Mutating a nanobody against a DUF1292 protein

The target is the DUF1292 domain-containing protein from Ezakiella: MPESLAVFNESGEATNYLVQARFDLNGQEYIAISSAEDLSDELLFLRVEIDGSGNTIYTEPFPMETRKLEEKYKSIKKLLN

The starting nanobody, numbered sequentially along its chain: QVQLQESGGGLVQAGGSLRLSCAASGRTSSILAVGWFRQAPGKEREFVAAILWSTGITKYVDSVKGRFTISRDNSKNTVYLEMNSLKPEDTAVYYCGAQDLSAPTDRYRNKYDYWGQGTQVTVSS

Backbone model:
Amino acid sequence: MPESLAVFNESGEATNYLVQARFDLNGQEYIAISSAEDLSDELLFLRVEIDGSGNTIYTEPFPMETRKLEEKYKSIKKLLN
Amino acid sequence: QVQLQESGGGLVQAGGSLRLSCAASGRTSSILAVGWFRQAPGKEREFVAAILWSTGITKYVDSVKGRFTISRDNSKNTVYLEMNSLKPEDTAVYYCGAQDLSAPTDRYRNKYDYWGQGTQVTVSS
């Protein structure tokens, strides 16, 4: 079963994503996600952090991280073929 | 469903050490993170430490940094809290909680979906 992520906005609307990879890069956890509802192959990355209350949050990576994240993702997928 | 059971609590003198265990069973492959919390009488439950299940990345509340260590045994579904240099103000019921990967997130924030029943830690002066 592929890993999925359902995100509710303030209006109670849900967006569903498929988690294409979960990985570490330089001591920080990331996920690579794509829309479960849109057939676009567009890939997004999110940081996985623990906030001050102990809850796990997903945050937007800094723009300068994007190239390294894409390189890491491609490396992971090449190993899986 | 994930079930959590804490153990290892007890009475210890100030300056002493204890190791708490949080044994997870059930659908443990769905765990995103495990956290330790504590609650003293008349106070709200407060965060102590958490660990990401996949990568082992950790976070601590400032008051326990350098004294407490959270860890996970990769061969077991057990998370530990090693508590050193204990102080009377560490006296509380300690709970472990787990966040479920499959639970929906509200505006990209996950909450704790499962809780143990707690283990008492009492630090005497």
């Amino acid at each position: 079963m592929p890993e999925s992520l359902a995100v509710f906005n303030e209006s109670g609307e849900a967006t569903n994503y498929l988690v294409q990879a979960r990985f570490d890069l330089n001591g920080q956890e990331y996920i690579a996600i794509s829309s479960a509802e849109d057939l676009s192959d567009e890939l997004l990355f999110l940081r996985v952090e623990i906030d001050g209350s102990g809850n796990t949050i997903y945050t937007e990576p800094f723009p300068m991280e994007t190239r390294k994240l894409e390189e890491k993702y491609k490396s992971i997928k090449k190993l899986l073929n | 469903q994930v079930q959590l059971q804490e153990s290892g609590g007890g009475l210890v003198q100030a300056g002493g050490s204890l190791r708490l265990s949080c044994a997870a069973s059930g659908r443990t492959s769905s765990i995103l993170a495990v956290g330790w919390f504590r609650q003293a009488p008349g106070k709200e439950r407060e965060f102590v430490a958490a660990i990401l299940w996949s990568t082992g990345i950790t976070k601590y509340v400032d008051s326990v940094k350098g004294r407490f260590t959270i860890s996970r045994d990769n061969s077991k579904n057990t998370v530990y809290l090693e508590m050193n240099s204990l102080k009377p103000e560490d006296t509380a019921v300690y709970y472990c909680g787990a966040q479920d990967l499959s639970a929906p997130t509200d505006r990209y924030r996950n909450k704790y979906d499962y809780w143990g029943q707690g283990t008492q830690v009492t630090v005497s002066s």

All structures and outcomes here are computed predictions, with no assay behind them.

The first variant is L32I in the binder's CDR1, where leucine packs against target T56. Predicted binding is reduced relative to the starting design, which remains the incumbent, the best so far. Isoleucine still meets T56, but binder T105 and R107 lose their backbone hydrogen bonds to target F8. Branching closer to the backbone may nudge the neighboring CDR3 loop.

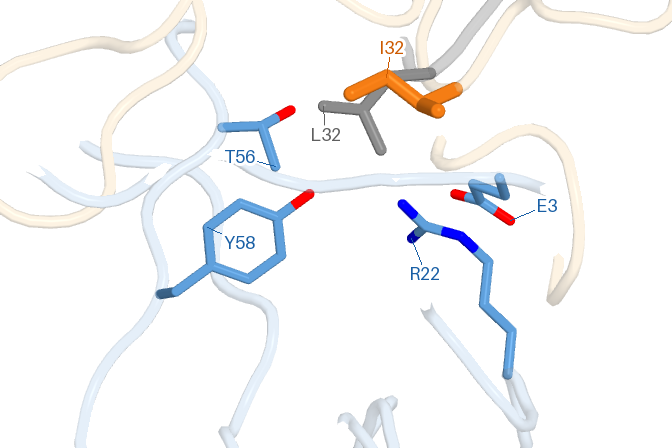
L32I near target E3, R22, T56 and Y58, with the old side chain gray, the new one orange and target residues blue. Dashes in these pictures mark polar contacts in a single prediction; the text counts only contacts that most of the models share.

T105V changes a CDR3 threonine that lies against target L5 and V7 and makes backbone hydrogen bonds with A6 and F8. The calculation strongly disfavors it, and no reliable pose emerges. Valine has nearly the same shape, so the hydroxyl may help hold the loop, though the contacts don't show this.

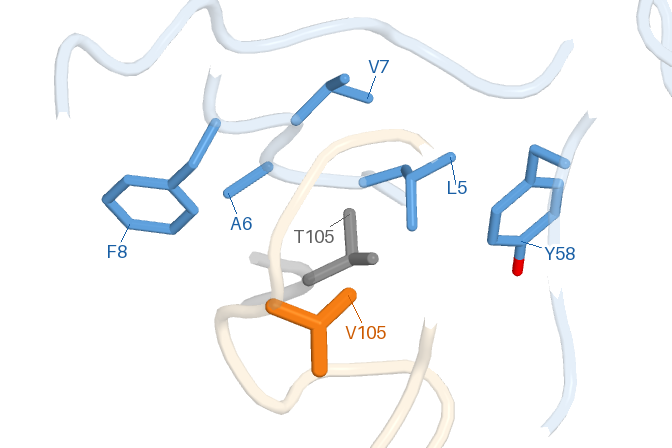
T105V beside target L5, A6, V7, F8 and Y58.

Next is Q99L, also in CDR3. The glutamine hydrogen-bonds to the backbone of target G54 and T56, and both bonds to and rests on the T56 side chain. This variant is far less likely to bind, by the model, which cannot place it with confidence. Leucine has no polar group to satisfy those partners, a likely cause.

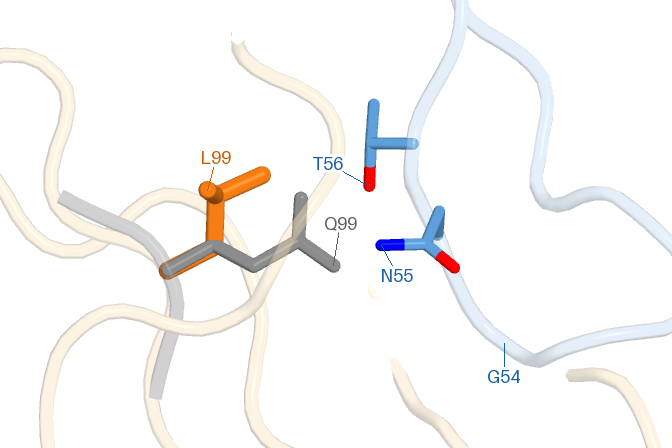
Q99L laid onto the earlier pose, with target G54, N55 and T56.

T105K returns to the threonine alongside target residues L5 through F8. It is predicted to be very damaging, again with an uncertain pose. With both valine and lysine disfavored, this loop geometry seems to want something small and polar here.

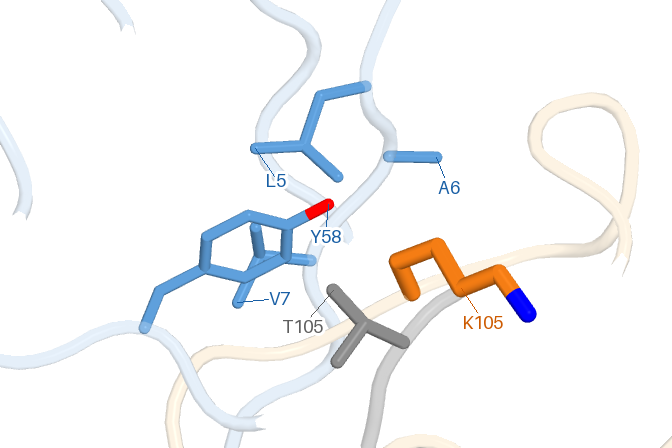
T105K laid onto the earlier pose, with target L5, A6, V7 and Y58.

Another variant combines L32I, at the contact with target T56, and Y108K in CDR3. The tyrosine packs against target V7, L46 and Y58 and pairs its backbone with Y58. The combination comes out far behind in the prediction and has no dependable pose. A charged chain seems a poor substitute on this hydrophobic patch, but L32I already carries a cost of its own.

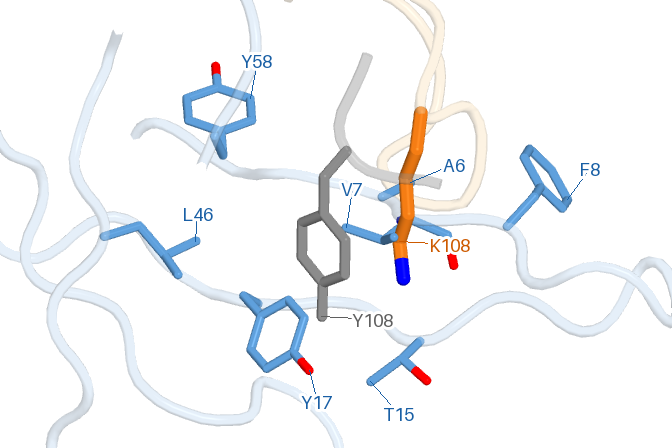
Y108K laid onto the earlier pose, with target residues including V7, L46 and Y58.

L32I is then paired with N110W in CDR3. Both old residues touch target T56, and the asparagine also hydrogen-bonds to it and to N55. Predicted binding is greatly reduced, and the model settles on no trustworthy complex. Tryptophan may be too bulky for the loop as arranged here, although the two mutations can't be separated.

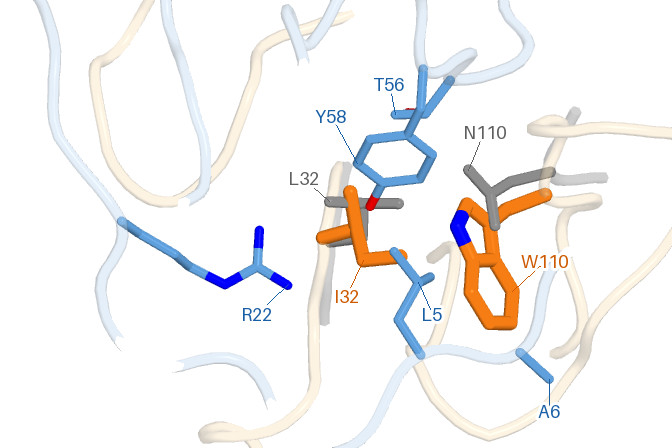
N110W and L32I near target L5, A6, R22, T56 and Y58.

In CDR2, L52Y replaces a leucine nestled against target E29, V48 and I50. It is heavily disfavored by the calculation, leaving the docking unresolved. The spot plausibly suits a compact aliphatic group and lacks room for a ring.

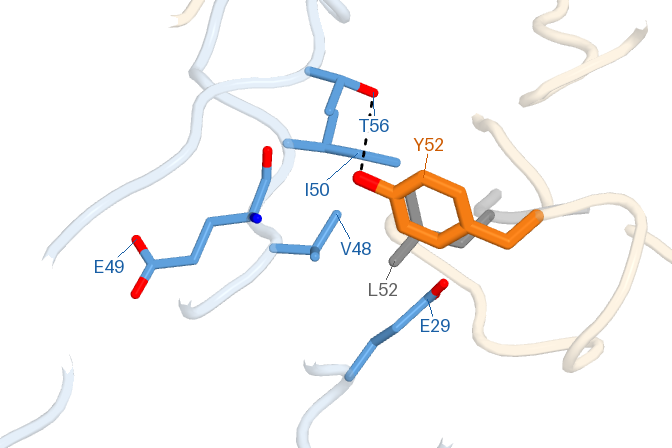
L52Y among target E29, V48, E49, I50 and T56.

R107Q alters a CDR3 arginine that shares a backbone hydrogen bond with target F8 and lies against N9 and E10. The variant comes out ahead in the prediction and becomes the incumbent. Glutamine only grazes F8, so the contacts don't explain the gain. Arginine had no salt bridge with E10, which may make its charge dispensable.

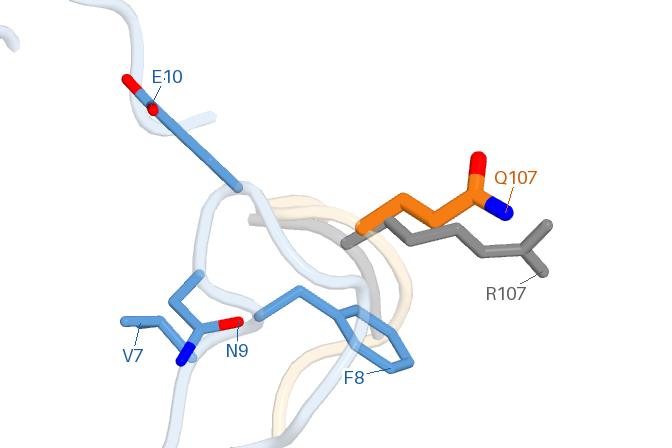
R107Q next to target V7, F8, N9 and E10.

On this background Y108K is tried alone, replacing the tyrosine that sits on target V7 and Y58 and pairs with the Y58 backbone. It is much less likely to bind, by the model. Lysine finds no consistent target contact, and binder I57 leaves target G27. This isolates the mutation and suggests that the tyrosine anchors the loop.

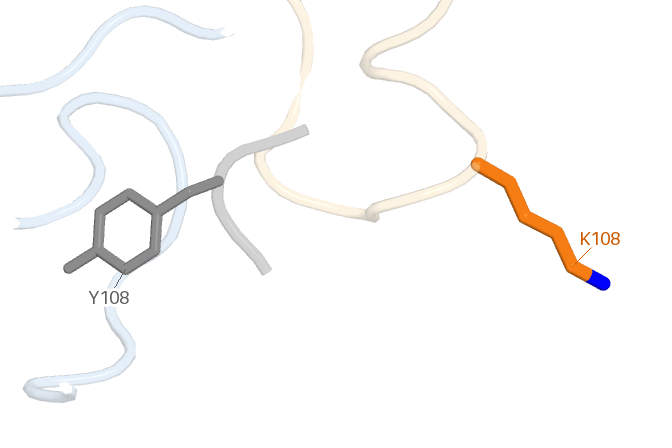
Y108K, with the old binder laid onto the new pose.

L32I now comes with Q99E. The leucine touches target T56, while the glutamine packs against N55 and T56 and hydrogen-bonds to G54 and T56. The pair is predicted to be advantageous, and both join R107Q in the incumbent. Isoleucine keeps its contact, glutamate keeps everything except the G54 bond, and binder R27 gains a salt bridge to target E3. Unlike leucine, glutamate can still accept hydrogen bonds from T56, which may be why it fits. Neither mutation is tested alone on this background, so the credit belongs to the pair.

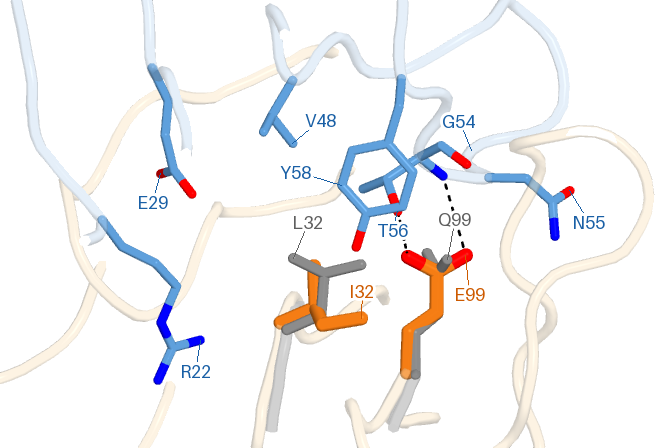
Q99E and L32I with target residues including G54, N55, T56 and Y58.

R109A shortens a CDR3 arginine that forms a salt bridge with target D51, hydrogen-bonds to N55 and packs against N55 and I57. Predicted binding is sharply reduced. Alanine hardly reaches N55, and binder T105 loses its backbone bonds to target A6 and F8 and its contact with Y58. The arginine appears to steady this arrangement of the whole loop.

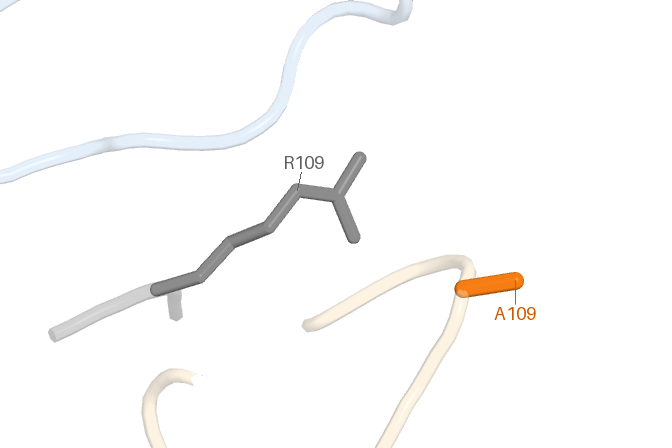
R109A, with the old binder laid onto the new pose.

D106I and Y108F are made together in CDR3. The aspartate only brushes target F8, whereas the tyrosine engages V7, L46 and Y58. The variant falls far behind in the prediction. Isoleucine picks up V7, but phenylalanine merely skims T56 through Y58, and CDR1 loses its bonds to target E3 and R22. Either the missing hydroxyl or the missing charge could be responsible.

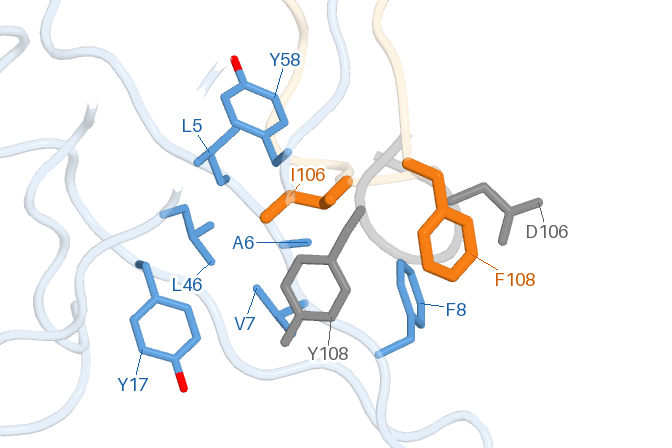
Y108F and D106I with target residues including V7, F8, L46 and Y58.

Back in CDR2, I57L accompanies T58E. The binder's isoleucine rests on target G27, Q28 and E29, and its threonine scarcely meets I50. The calculation disfavors the pair. The new residues make the same contacts as the old, leaving the drop unexplained, though extra negative charge may be unwelcome near an acidic target.

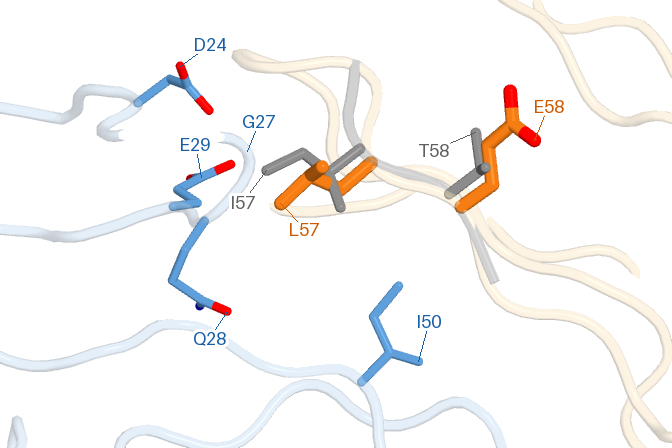
I57L and T58E near target D24, G27, Q28, E29 and I50.

R109K swaps the arginine that engages target D51, N55 and I57 for another long, basic residue. It is predicted to be tolerated, with little change either way, and the incumbent stays. Lysine gives up the hydrogen bond to N55 but keeps the salt bridge and packing. Reach and charge seem to be what counts in this pose.

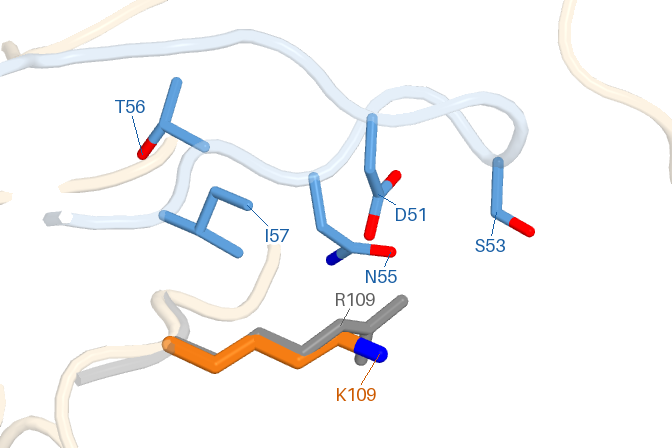
R109K beside target D51, S53, N55, T56 and I57.

Y108V puts a small hydrophobic residue in place of the tyrosine on target V7, L46 and Y58. The prediction is that it is severely damaging. Valine holds no lasting contact, and the loop shifts: binder A103 replaces T105 as the backbone partner of target A6, while binder P104 moves from F8 to Y58. Hydrophobicity alone apparently can't replace the tyrosine.

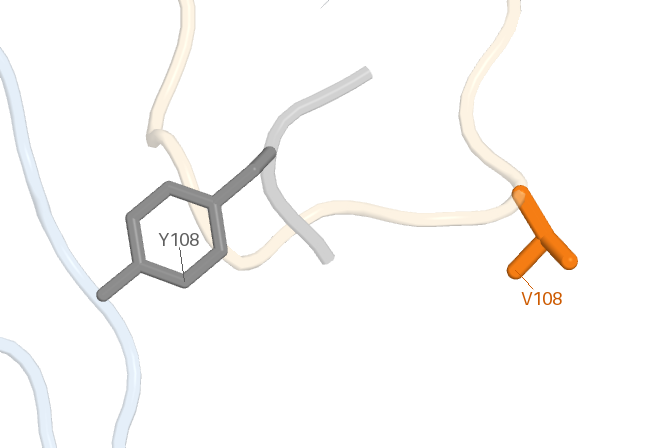
Y108V, with the old binder laid onto the new pose.

Q107S and R109H come as a pair. In the current incumbent, the glutamine pairs with the backbone of target F8 and touches N9 and E10, and the arginine bridges to D51 while contacting N55 and I57. This variant is far less likely to bind, by the model. Serine lies against V7 and F8, and histidine keeps only I57. Binder S54 gains target R22, but binder R27, P104 and T105 all lose contacts. A shorter, mostly neutral histidine missing D51 would echo the alanine result, though serine may contribute.

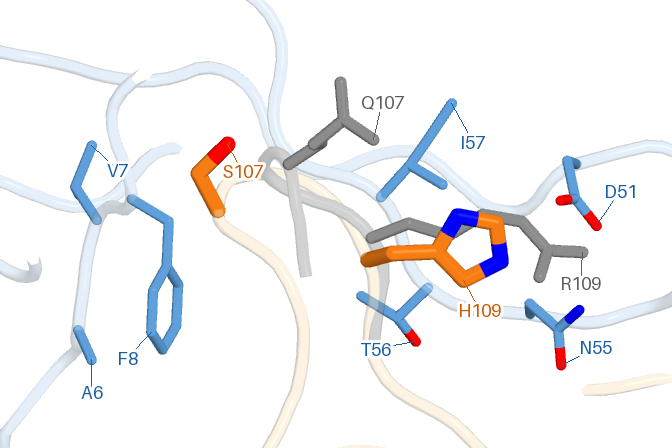
R109H and Q107S with target residues including F8, D51, N55 and I57.

R109A is next combined with N110W. The arginine holds target D51, N55 and I57, and the asparagine now hydrogen-bonds to N55, T56 and Y58 and packs against Y58. Predicted binding is improved, making this the incumbent. Alanine contributes little contact, but tryptophan spreads across target L5, V48, T56, I57 and Y58 and keeps the backbone bond to T56. Binder S29, S54 and P104 gain target E3, R22 and L5 respectively, while binder I32 leaves T56, K59 leaves D51 and E99 leaves N55.

Since R109A alone was strongly disfavored on the same background, the tryptophan is what turns that result around, probably by supplying a hydrophobic anchor in place of the salt bridge. Its earlier poor showing came with R109, Q99 and R107 still present. The smaller neighbor may let the loop accommodate it, but no variant isolates that effect.

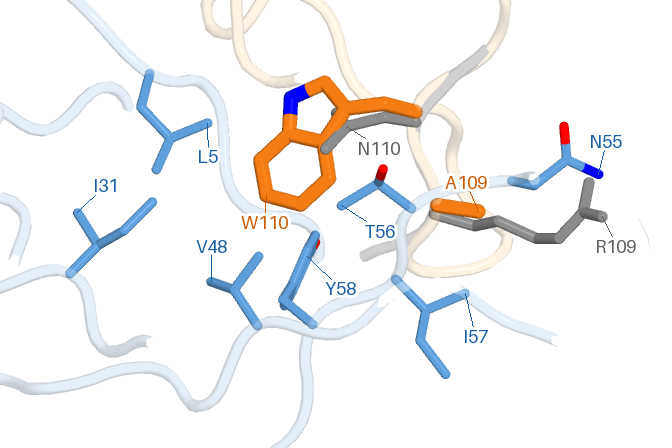
N110W and R109A with target L5, V48, N55, T56, I57 and Y58.

The best design overall carries L32I, Q99E, R107Q, R109A and N110W. It comes out far ahead of the start in the prediction, with a confidently modelled interface.

Its sequence is: QVQLQESGGGLVQAGGSLRLSCAASGRTSSIIAVGWFRQAPGKEREFVAAILWSTGITKYVDSVKGRFTISRDNSKNTVYLEMNSLKPEDTAVYYCGAEDLSAPTDQYAWKYDYWGQGTQVTVSS

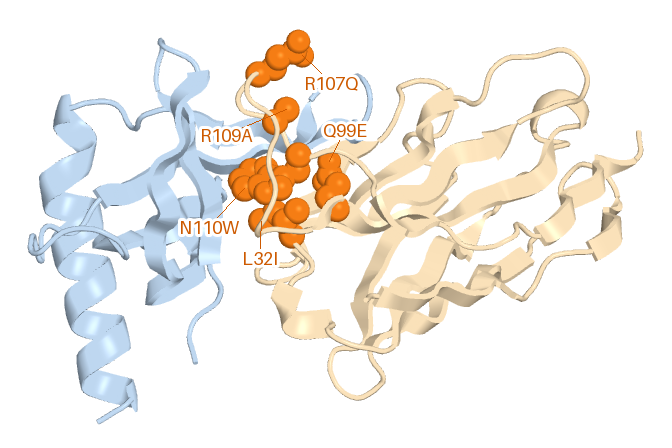
The final complex, with the target pale blue, the binder pale orange and side chains that differ from the start as orange spheres.

The predictions favor a binder whose CDR3 grips the target strand around T56 and Y58. That means tyrosine at binder 108, pairing with the Y58 backbone and finally packing against F8 and Y58, and a hydrogen-bonding glutamate or glutamine at 99 facing T56. Positions 109 and 110 are best chosen together: arginine or lysine reaching target D51 with asparagine beside it, or, better in the model, alanine with a tryptophan covering target L5, V48 and Y58. Glutamine is favored over arginine at 107. In CDR2, a compact leucine at 52 suits target V48 and I50, while binder S54 and T55 bond to target E29 and CDR1 adds polar links to E3 and R22.

The calculations argue against a ring at binder 52, leucine at 99, valine or lysine at 105 in the starting loop, replacing Y108, and removing the charge at 109 without another anchor. They also favor retesting mutations in new combinations, since L32I, R109A and N110W each appear in a disfavored variant and in the best one.